The target is the bacterial RNA-binding protein KhpA.

Target sequence: MKELASYLAKNLVDAPDQVEVSSAEDEHSVRVTVRVADPDKGKIIGKQGKVIKAIRAVVGIAAAKSDRKVMLDLE

Starting antibody Fv, numbered sequentially along each chain: VH: QVQLVQSGSELKKPGASVRISCKASGYTSPYYEINWVRQAPGQGLEWMGWINVDTGELTYAQAFTGRFVFSLDTSVNTAYLQINSLEAGDTAVYYCARFDLLSENGDVYWGQGTLVTVSS VL: QSALTQPPSASGSPGQSVTISCTGTSSDIGGGDFVSWYQQHPGSAPKLIIYEVSKRPSGVPDRFSGSKSGNTASLTVSGLQAEDEADYYCSSDMIDDKTVFGGGTKLTVL

Folding the sequences together gives this model.
């Protein structure tokens, strides 16, 4: 989950070296936190939030393969 | 909790202008868009467009690319809809709706609506 | 700009199920998973009941369900109750980052 979110974020931003991704897991869920440079937050969110929703959808499908729900946030 | 409070009803004559305010309170996220929606009496909902409160980027629906102007005053968390050269056909309830861009829970908050009546 | 087609009315008796259709094109309903449904009681602002085709916001009962197939989205209200009598609107994002509403369906609980 963490690696997939990191790959997506790094390929969407202008400052990939400032992308930090952390995760916290329990038996039923994974919380993924994405941090990017402030000027890149708009690239992660996208118009009408469509980019962040797409990232959540892709990561959510991957998490569902291991019977877990993912929560993905941007700091 | 997030609340959107709109300015009060307006009675106007054709040719006048009106400015409707939509003030957000109960802050949860800085990243949202304000959508404007029109509902003429007895009619359905009609999307007018949106404005991104972070960037000021905006889009108007085709029917609203003339006399309708969206704007922001971020210092008071308020979005505005100005309607110029009012016509009788502009009589409607006007809603603002806040779409939080980062919410995973479908957080959409509607204002109470502002009735604009255009009558000679 | 009511480009999405809904039936103008629907009805059912308490406890029954009703399905409301919302038909668009590949440029809206068929173009992605950004379909929403709104409930509006008389004199009130609309309320979101379904987003992203089939998801329910917190506080919306699970007797409201959504789906889509091709260019048609559907809202199903099961276990009809008197308070479900309202107008229902679908909406979809378009591929050009605009939004479109359906014409609305008046649901009557008999």

All structures and binding effects described here were computed, and none was measured.

## Mutant 1: heavy-chain 101 and 102

The first mutant made two changes in heavy-chain CDR-H3: L to Y at position 101 and L to E at position 102. L101 had packed against the target's I45, Q48 and G49. L102 had touched I45 and L74, with a backbone hydrogen bond to R56.

Predicted affinity was higher, and this became the current lead. Y101 kept the old packing, reached the target's K53 and hydrogen-bonded to R56 through its backbone. E102 gave up I45 but gained a salt bridge with K41 and a backbone-to-backbone hydrogen bond with L74. A broader ring and an added acid plausibly suit this lysine-bearing helical surface, though their contributions could not be separated here.

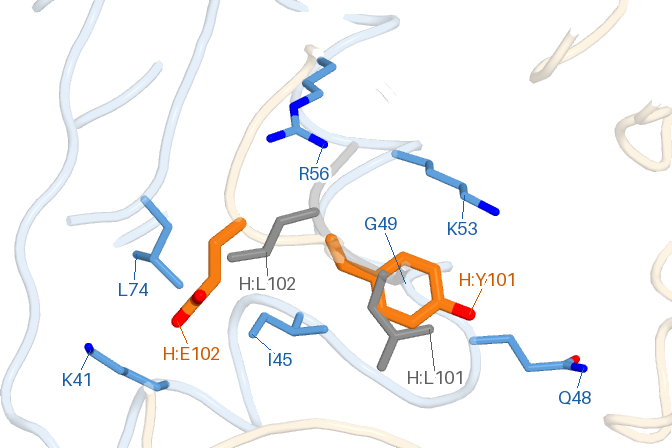
Heavy-chain L to Y at 101 and L to E at 102 near target K41, I45, K53 and L74, with old side chains gray, new ones orange and target residues blue. Throughout, dashed lines are the polar contacts of just the one model drawn; the text counts only contacts that most of the models share.

## Mutant 2: heavy-chain 102 and light-chain 98

Heavy-chain E to D at position 102 was paired with light-chain K to H at position 98. E102 held the salt bridge to the target's K41, while K98, in CDR-L3, only grazed Q48.

Predicted affinity fell far below the current lead's, and no reliable binding pose emerged. Aspartate is one carbon shorter and may not have reached K41, but the light-chain change could also have been responsible.

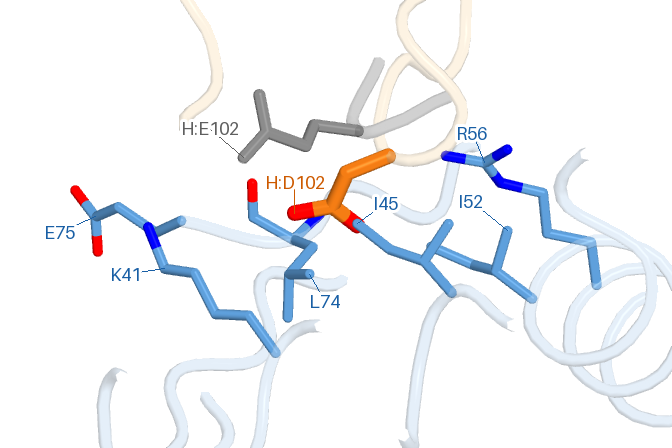
Heavy-chain E to D at 102, laid onto the earlier pose near target K41, R56 and L74.

## Mutant 3: heavy-chain 33 and light-chain 98

Next came heavy-chain E to W at position 33, in CDR-H1, and light-chain K to S at position 98. E33 had packed on the target's loop residue Q48 and hydrogen-bonded to its backbone, and K98 had brushed the same residue.

The pair gave lower predicted affinity. W33 lay against the target's K47 instead, S98 made no lasting contact, and heavy-chain Y101 picked up a bond to the Q48 backbone. Tryptophan cannot accept a hydrogen bond as glutamate does, which may explain part of the loss.

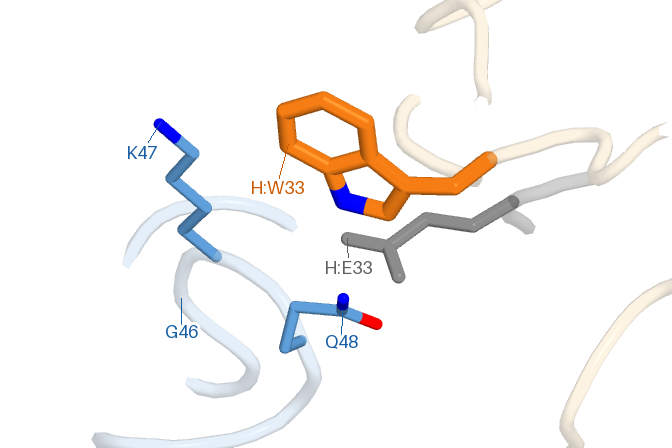
Heavy-chain E to W at 33 beside target G46, K47 and Q48.

## Mutant 4: heavy-chain 104

The single change was E to P at heavy-chain position 104, in CDR-H3. E104 had formed a salt bridge with the target's R56, packed on R56 and M71, and hydrogen-bonded to L72 and D73 in a target strand.

Predicted affinity was lower. P104 packed on R56, M71 and L72 but made none of the polar contacts, and heavy-chain E102 lost its packing on L74. Proline has no backbone NH and restricts loop shape, so it probably fitted poorly along the strand.

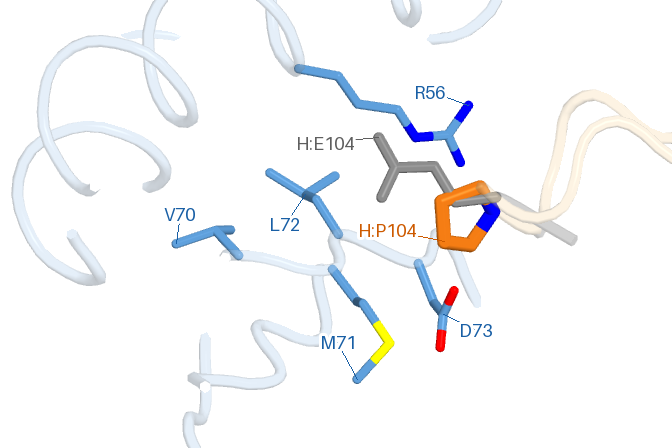
Heavy-chain E to P at 104 near target R56, M71, L72 and D73.

## Mutant 5: heavy-chain 101

Heavy-chain position 101 went from Y back to L. The tyrosine had covered the target's I45, Q48, G49 and K53.

This left predicted affinity much lower, with no dependable model of the complex. Since nothing else changed, the tyrosine evidently mattered alongside E102, perhaps because leucine covers less of the surface.

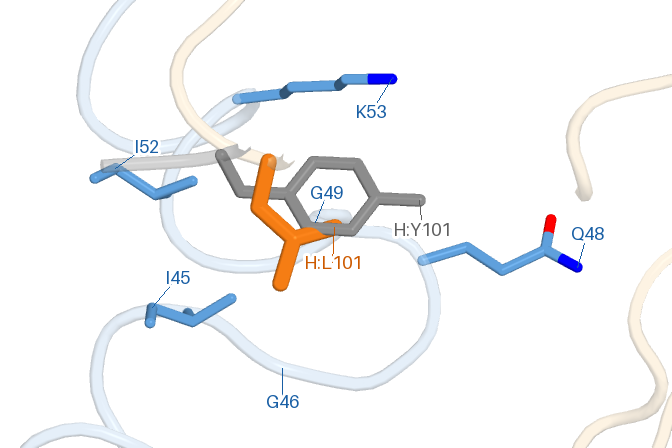
Heavy-chain Y to L at 101 among target I45, Q48, G49 and K53.

## Mutant 6: heavy-chain 104

Here the change was E to A at heavy-chain position 104, removing the side chain that paired with the target's R56 and bonded to the L72 backbone.

Predicted affinity rose, making this the current lead. A104 kept only the packing on the target's M71 and the backbone hydrogen bond to D73. The contacts alone do not explain the gain, but the salt bridge was clearly dispensable in the model. Unlike proline, alanine preserved the backbone bond, which may be the more useful interaction.

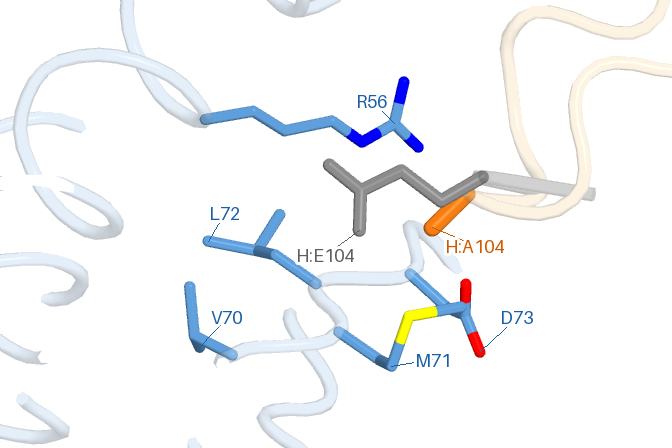
Heavy-chain E to A at 104 near target R56, M71 and D73.

## Mutant 7: heavy-chain 31 and 103

Two heavy-chain changes were combined: Y to W at position 31 and S to Y at position 103. Y31, in CDR-H1, rested on the target's helical G42 and I45, while S103 lightly touched R56 and D73.

Much lower affinity was predicted, and the mutant could not be placed with confidence. Both replacements were larger, so either might have crowded the interface.

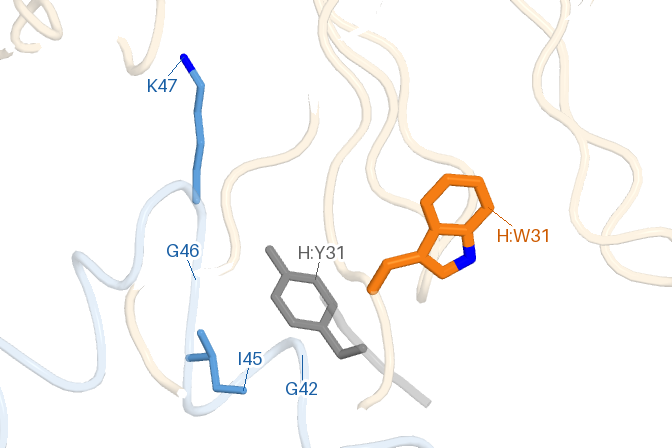
Heavy-chain Y to W at 31 near target G42, I45 and G46.

## Mutant 8: heavy-chain 29

This mutant changed S to F at heavy-chain position 29, a CDR-H1 residue that only skimmed the target's K41.

Predicted affinity dropped sharply, and the binding pose was uncertain. So faint a contact does not explain the loss, although a bulky ring might have reshaped the loop.

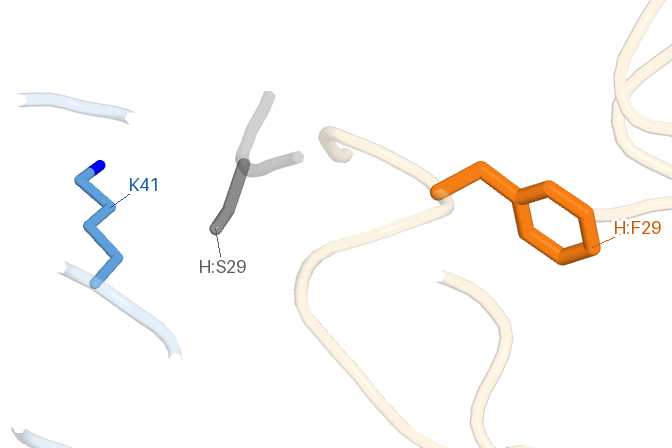
Heavy-chain S to F at 29, laid onto the earlier pose beside target K41.

## Mutant 9: heavy-chain 104 and light-chain 34

Heavy-chain A to G at position 104 came with light-chain F to Y at position 34. A104 lay along the target's M71 and D73, and F34, in CDR-L1, packed on K53.

The result was far lower predicted affinity and no trustworthy pose. Glycine would remove the methyl group facing M71 and could loosen CDR-H3, but neither change was tested alone.

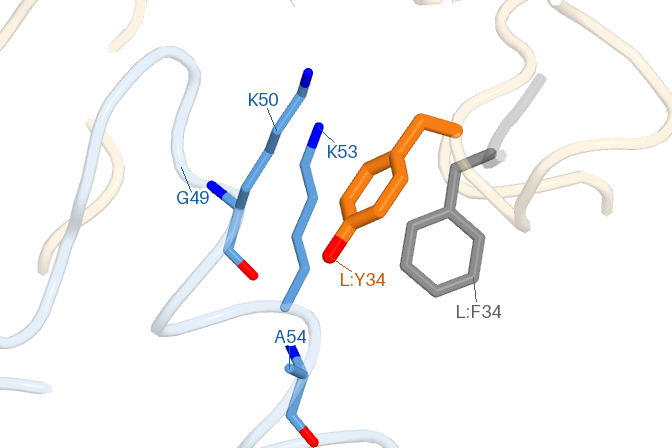
Light-chain F to Y at 34, laid onto the earlier pose near target K50 and K53.

## Mutant 10: heavy-chain 33 and 101

The heavy-chain changes were E to M at position 33 and Y to D at position 101. E33 bonded to the backbone of the target's Q48, and Y101 spanned I45, Q48, G49 and K53.

Predicted affinity was much lower, without a convincing pose. Methionine is a poor hydrogen-bond partner, and aspartate would put a charge where a ring had covered I45, so both may have hurt.

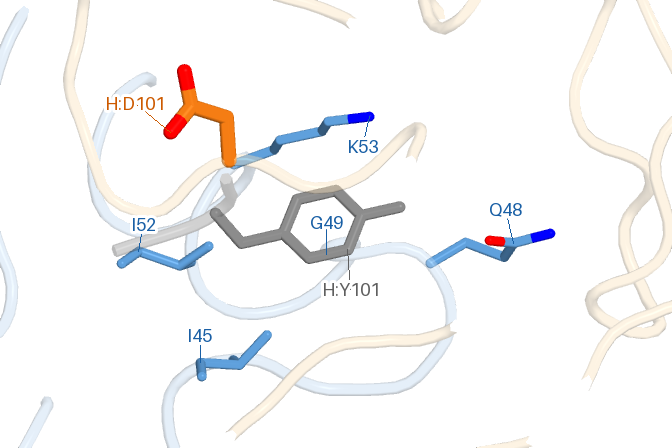
Heavy-chain Y to D at 101 among target I45, Q48, G49 and K53.

## Mutant 11: heavy-chain 101 and light-chain 94

Heavy-chain Y to L at position 101 was combined with light-chain M to A at position 94, in CDR-L3. Y101 packed from the target's I45 across to K53, and M94 made a backbone hydrogen bond to K50.

Compared with the current lead, predicted affinity was far lower. L101 retained I45, G49 and the R56 bond but lost Q48 and K53. A94 hardly met K50, and light-chain T99 lost a hydrogen bond to Q48. Reduced contact on both chains was the likely cause.

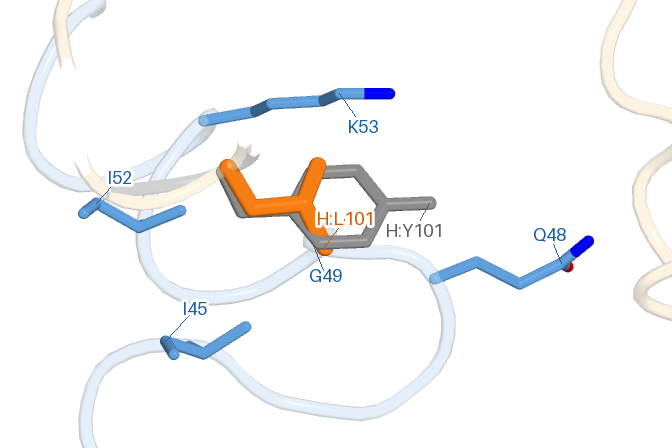
Heavy-chain Y to L at 101 near target I45, G49 and K53.

## Mutant 12: heavy-chain 102 and 104

This heavy-chain pair was E to L at position 102 and A to P at position 104. E102 paired with the target's K41, and A104 bonded to D73 through its backbone.

A large fall in predicted affinity followed. L102 kept the contacts with R56 and L74 but could not form the salt bridge. P104 packed on R56, M71 and L72 without the D73 bond. The added packing apparently did not make up for the lost polar anchors.

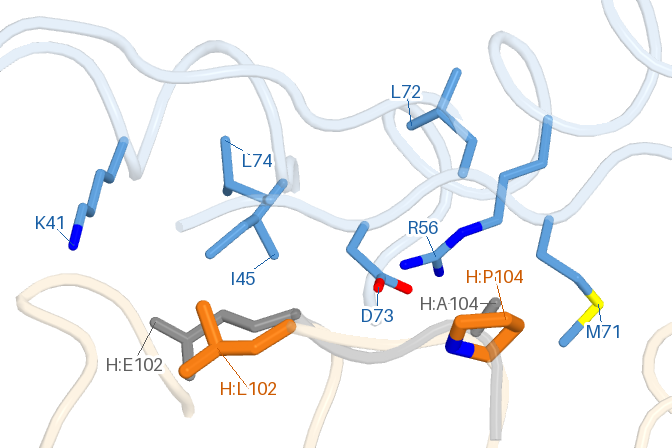
Heavy-chain E to L at 102 and A to P at 104 near target K41, R56, D73 and L74.

## Mutant 13: heavy-chain 101

Y to L at heavy-chain position 101 was tried alone again, now with A104 present. The ring still contacted the target's I45, Q48, G49 and K53.

Predicted affinity was again far lower. L101 held I45, G49 and the R56 bond while missing Q48 and K53. This suggested that the tyrosine's value lay in its reach, and that losing it could account for much of mutant 11's decline.

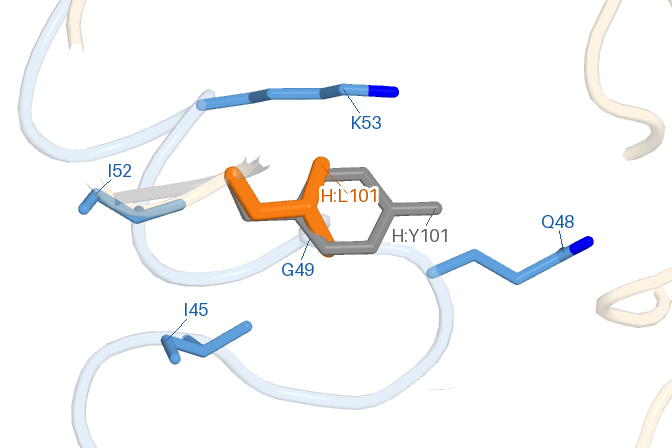
Heavy-chain Y to L at 101 beside target I45, Q48 and K53.

## Mutant 14: heavy-chain 101 and 104

The heavy chain received Y to L at position 101 and A to P at position 104. These residues had touched the target's I45 to K53 region and its M71 and D73, respectively.

The mutant had much lower predicted affinity and no well-defined pose. Leucine and proline had each been unfavorable alone at these positions, and together they probably weakened both contact patches.

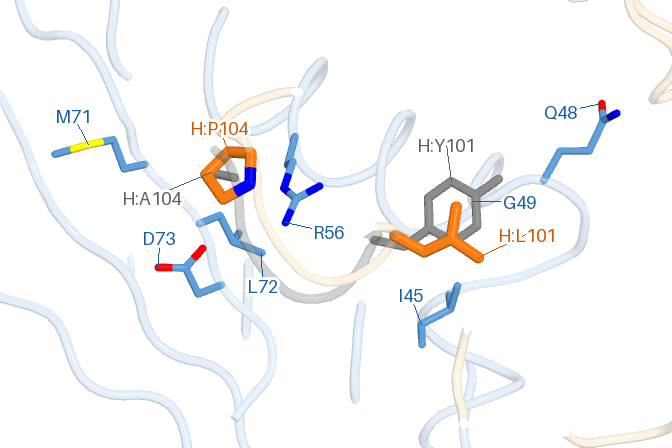
Heavy-chain Y to L at 101 and A to P at 104 near target I45, Q48, M71 and D73.

## Mutant 15: heavy-chain 99 and light-chain 34

Heavy-chain F to E at position 99, in CDR-H3, was paired with light-chain F to Y at position 34. F99 had no consistent target contact, whereas F34 packed on the target's K53.

Predicted affinity was higher, and the mutant became the current lead. E99 formed a salt bridge with K53, and Y34 kept the packing there. Heavy-chain A104 also reached L72, and a hydrogen bond to Q48 passed from light-chain T99 to the backbone of light-chain D97. The new charge pair is a plausible reason, though it was not isolated. Y34's presence here also points toward glycine as the problem in mutant 9.

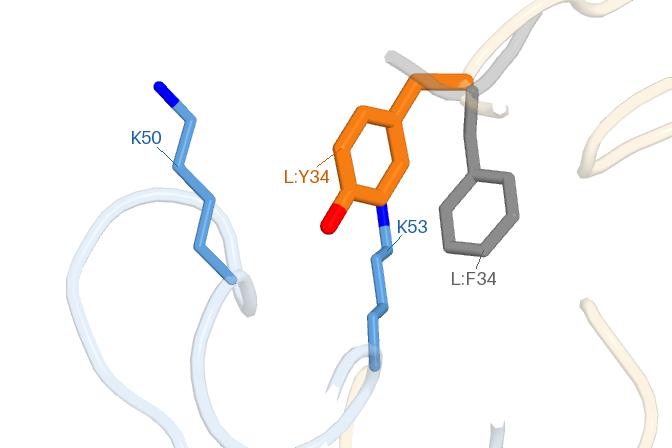
Light-chain F to Y at 34 beside target K50 and K53.

## Mutant 16: heavy-chain 102 and 104

Two heavy-chain residues returned to their starting identities: E to L at position 102 and A to E at position 104. E102 had paired with the target's K41 and packed on I45 and L74, while A104 had packed on M71 and L72.

Predicted affinity came out lower. L102 lost K41 and I45, and E104 regained the salt bridge with R56. Heavy-chain S103 lost its backbone bond to R56, and contacts around Q48 shifted. An acid seemed better placed at 102 than at 104, in keeping with mutant 6.

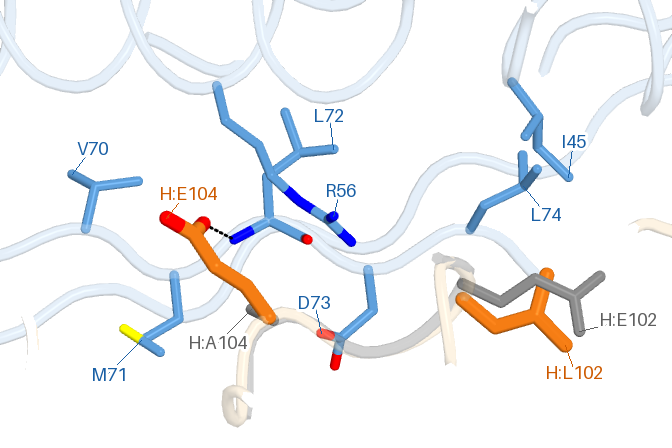
Heavy-chain E to L at 102 and A to E at 104 near target I45, R56, M71 and L74.

## The resulting design

Mutant 15 was the best overall, with a confidently modelled interface and far higher predicted affinity than the starting antibody. It carried heavy-chain E99, Y101, E102 and A104, and light-chain Y34.

Final sequence: VH: QVQLVQSGSELKKPGASVRISCKASGYTSPYYEINWVRQAPGQGLEWMGWINVDTGELTYAQAFTGRFVFSLDTSVNTAYLQINSLEAGDTAVYYCAREDYESANGDVYWGQGTLVTVSS VL: QSALTQPPSASGSPGQSVTISCTGTSSDIGGGDYVSWYQQHPGSAPKLIIYEVSKRPSGVPDRFSGSKSGNTASLTVSGLQAEDEADYYCSSDMIDDKTVFGGGTKLTVL

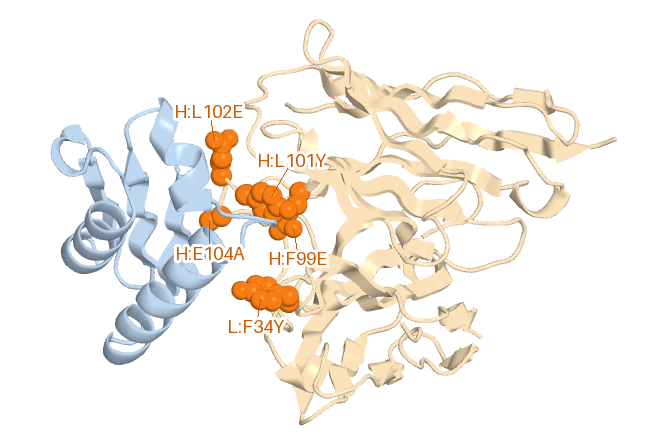
The whole final complex, with the target pale blue, the antibody pale orange and side chains that differ from the start as orange spheres.

The predictions favored an interface built around CDR-H3. The clearest preferences were tyrosine at heavy-chain 101, spanning the target's I45, Q48, G49 and K53, and alanine at heavy-chain 104, with its backbone bonded to the target strand. They also favored designs with acids facing the target's lysines: heavy-chain E102 at K41 and E99 at K53, alongside the unchanged heavy-chain E57 at K47 and light-chain D97 at K47 and K50. Rings at heavy-chain 31 and light-chain 34 supplied packing, while heavy-chain E33 and W50 held the target's Q48.

The predictions argued against leucine at heavy-chain 101, proline at 104 and phenylalanine at 29. From combined changes only, they also cautioned against replacing heavy-chain E33 or E102, or enlarging heavy-chain 31 and 103. Not every charge pair helped: at heavy-chain 104, a small side chain was predicted to serve better than a salt bridge to the target's R56.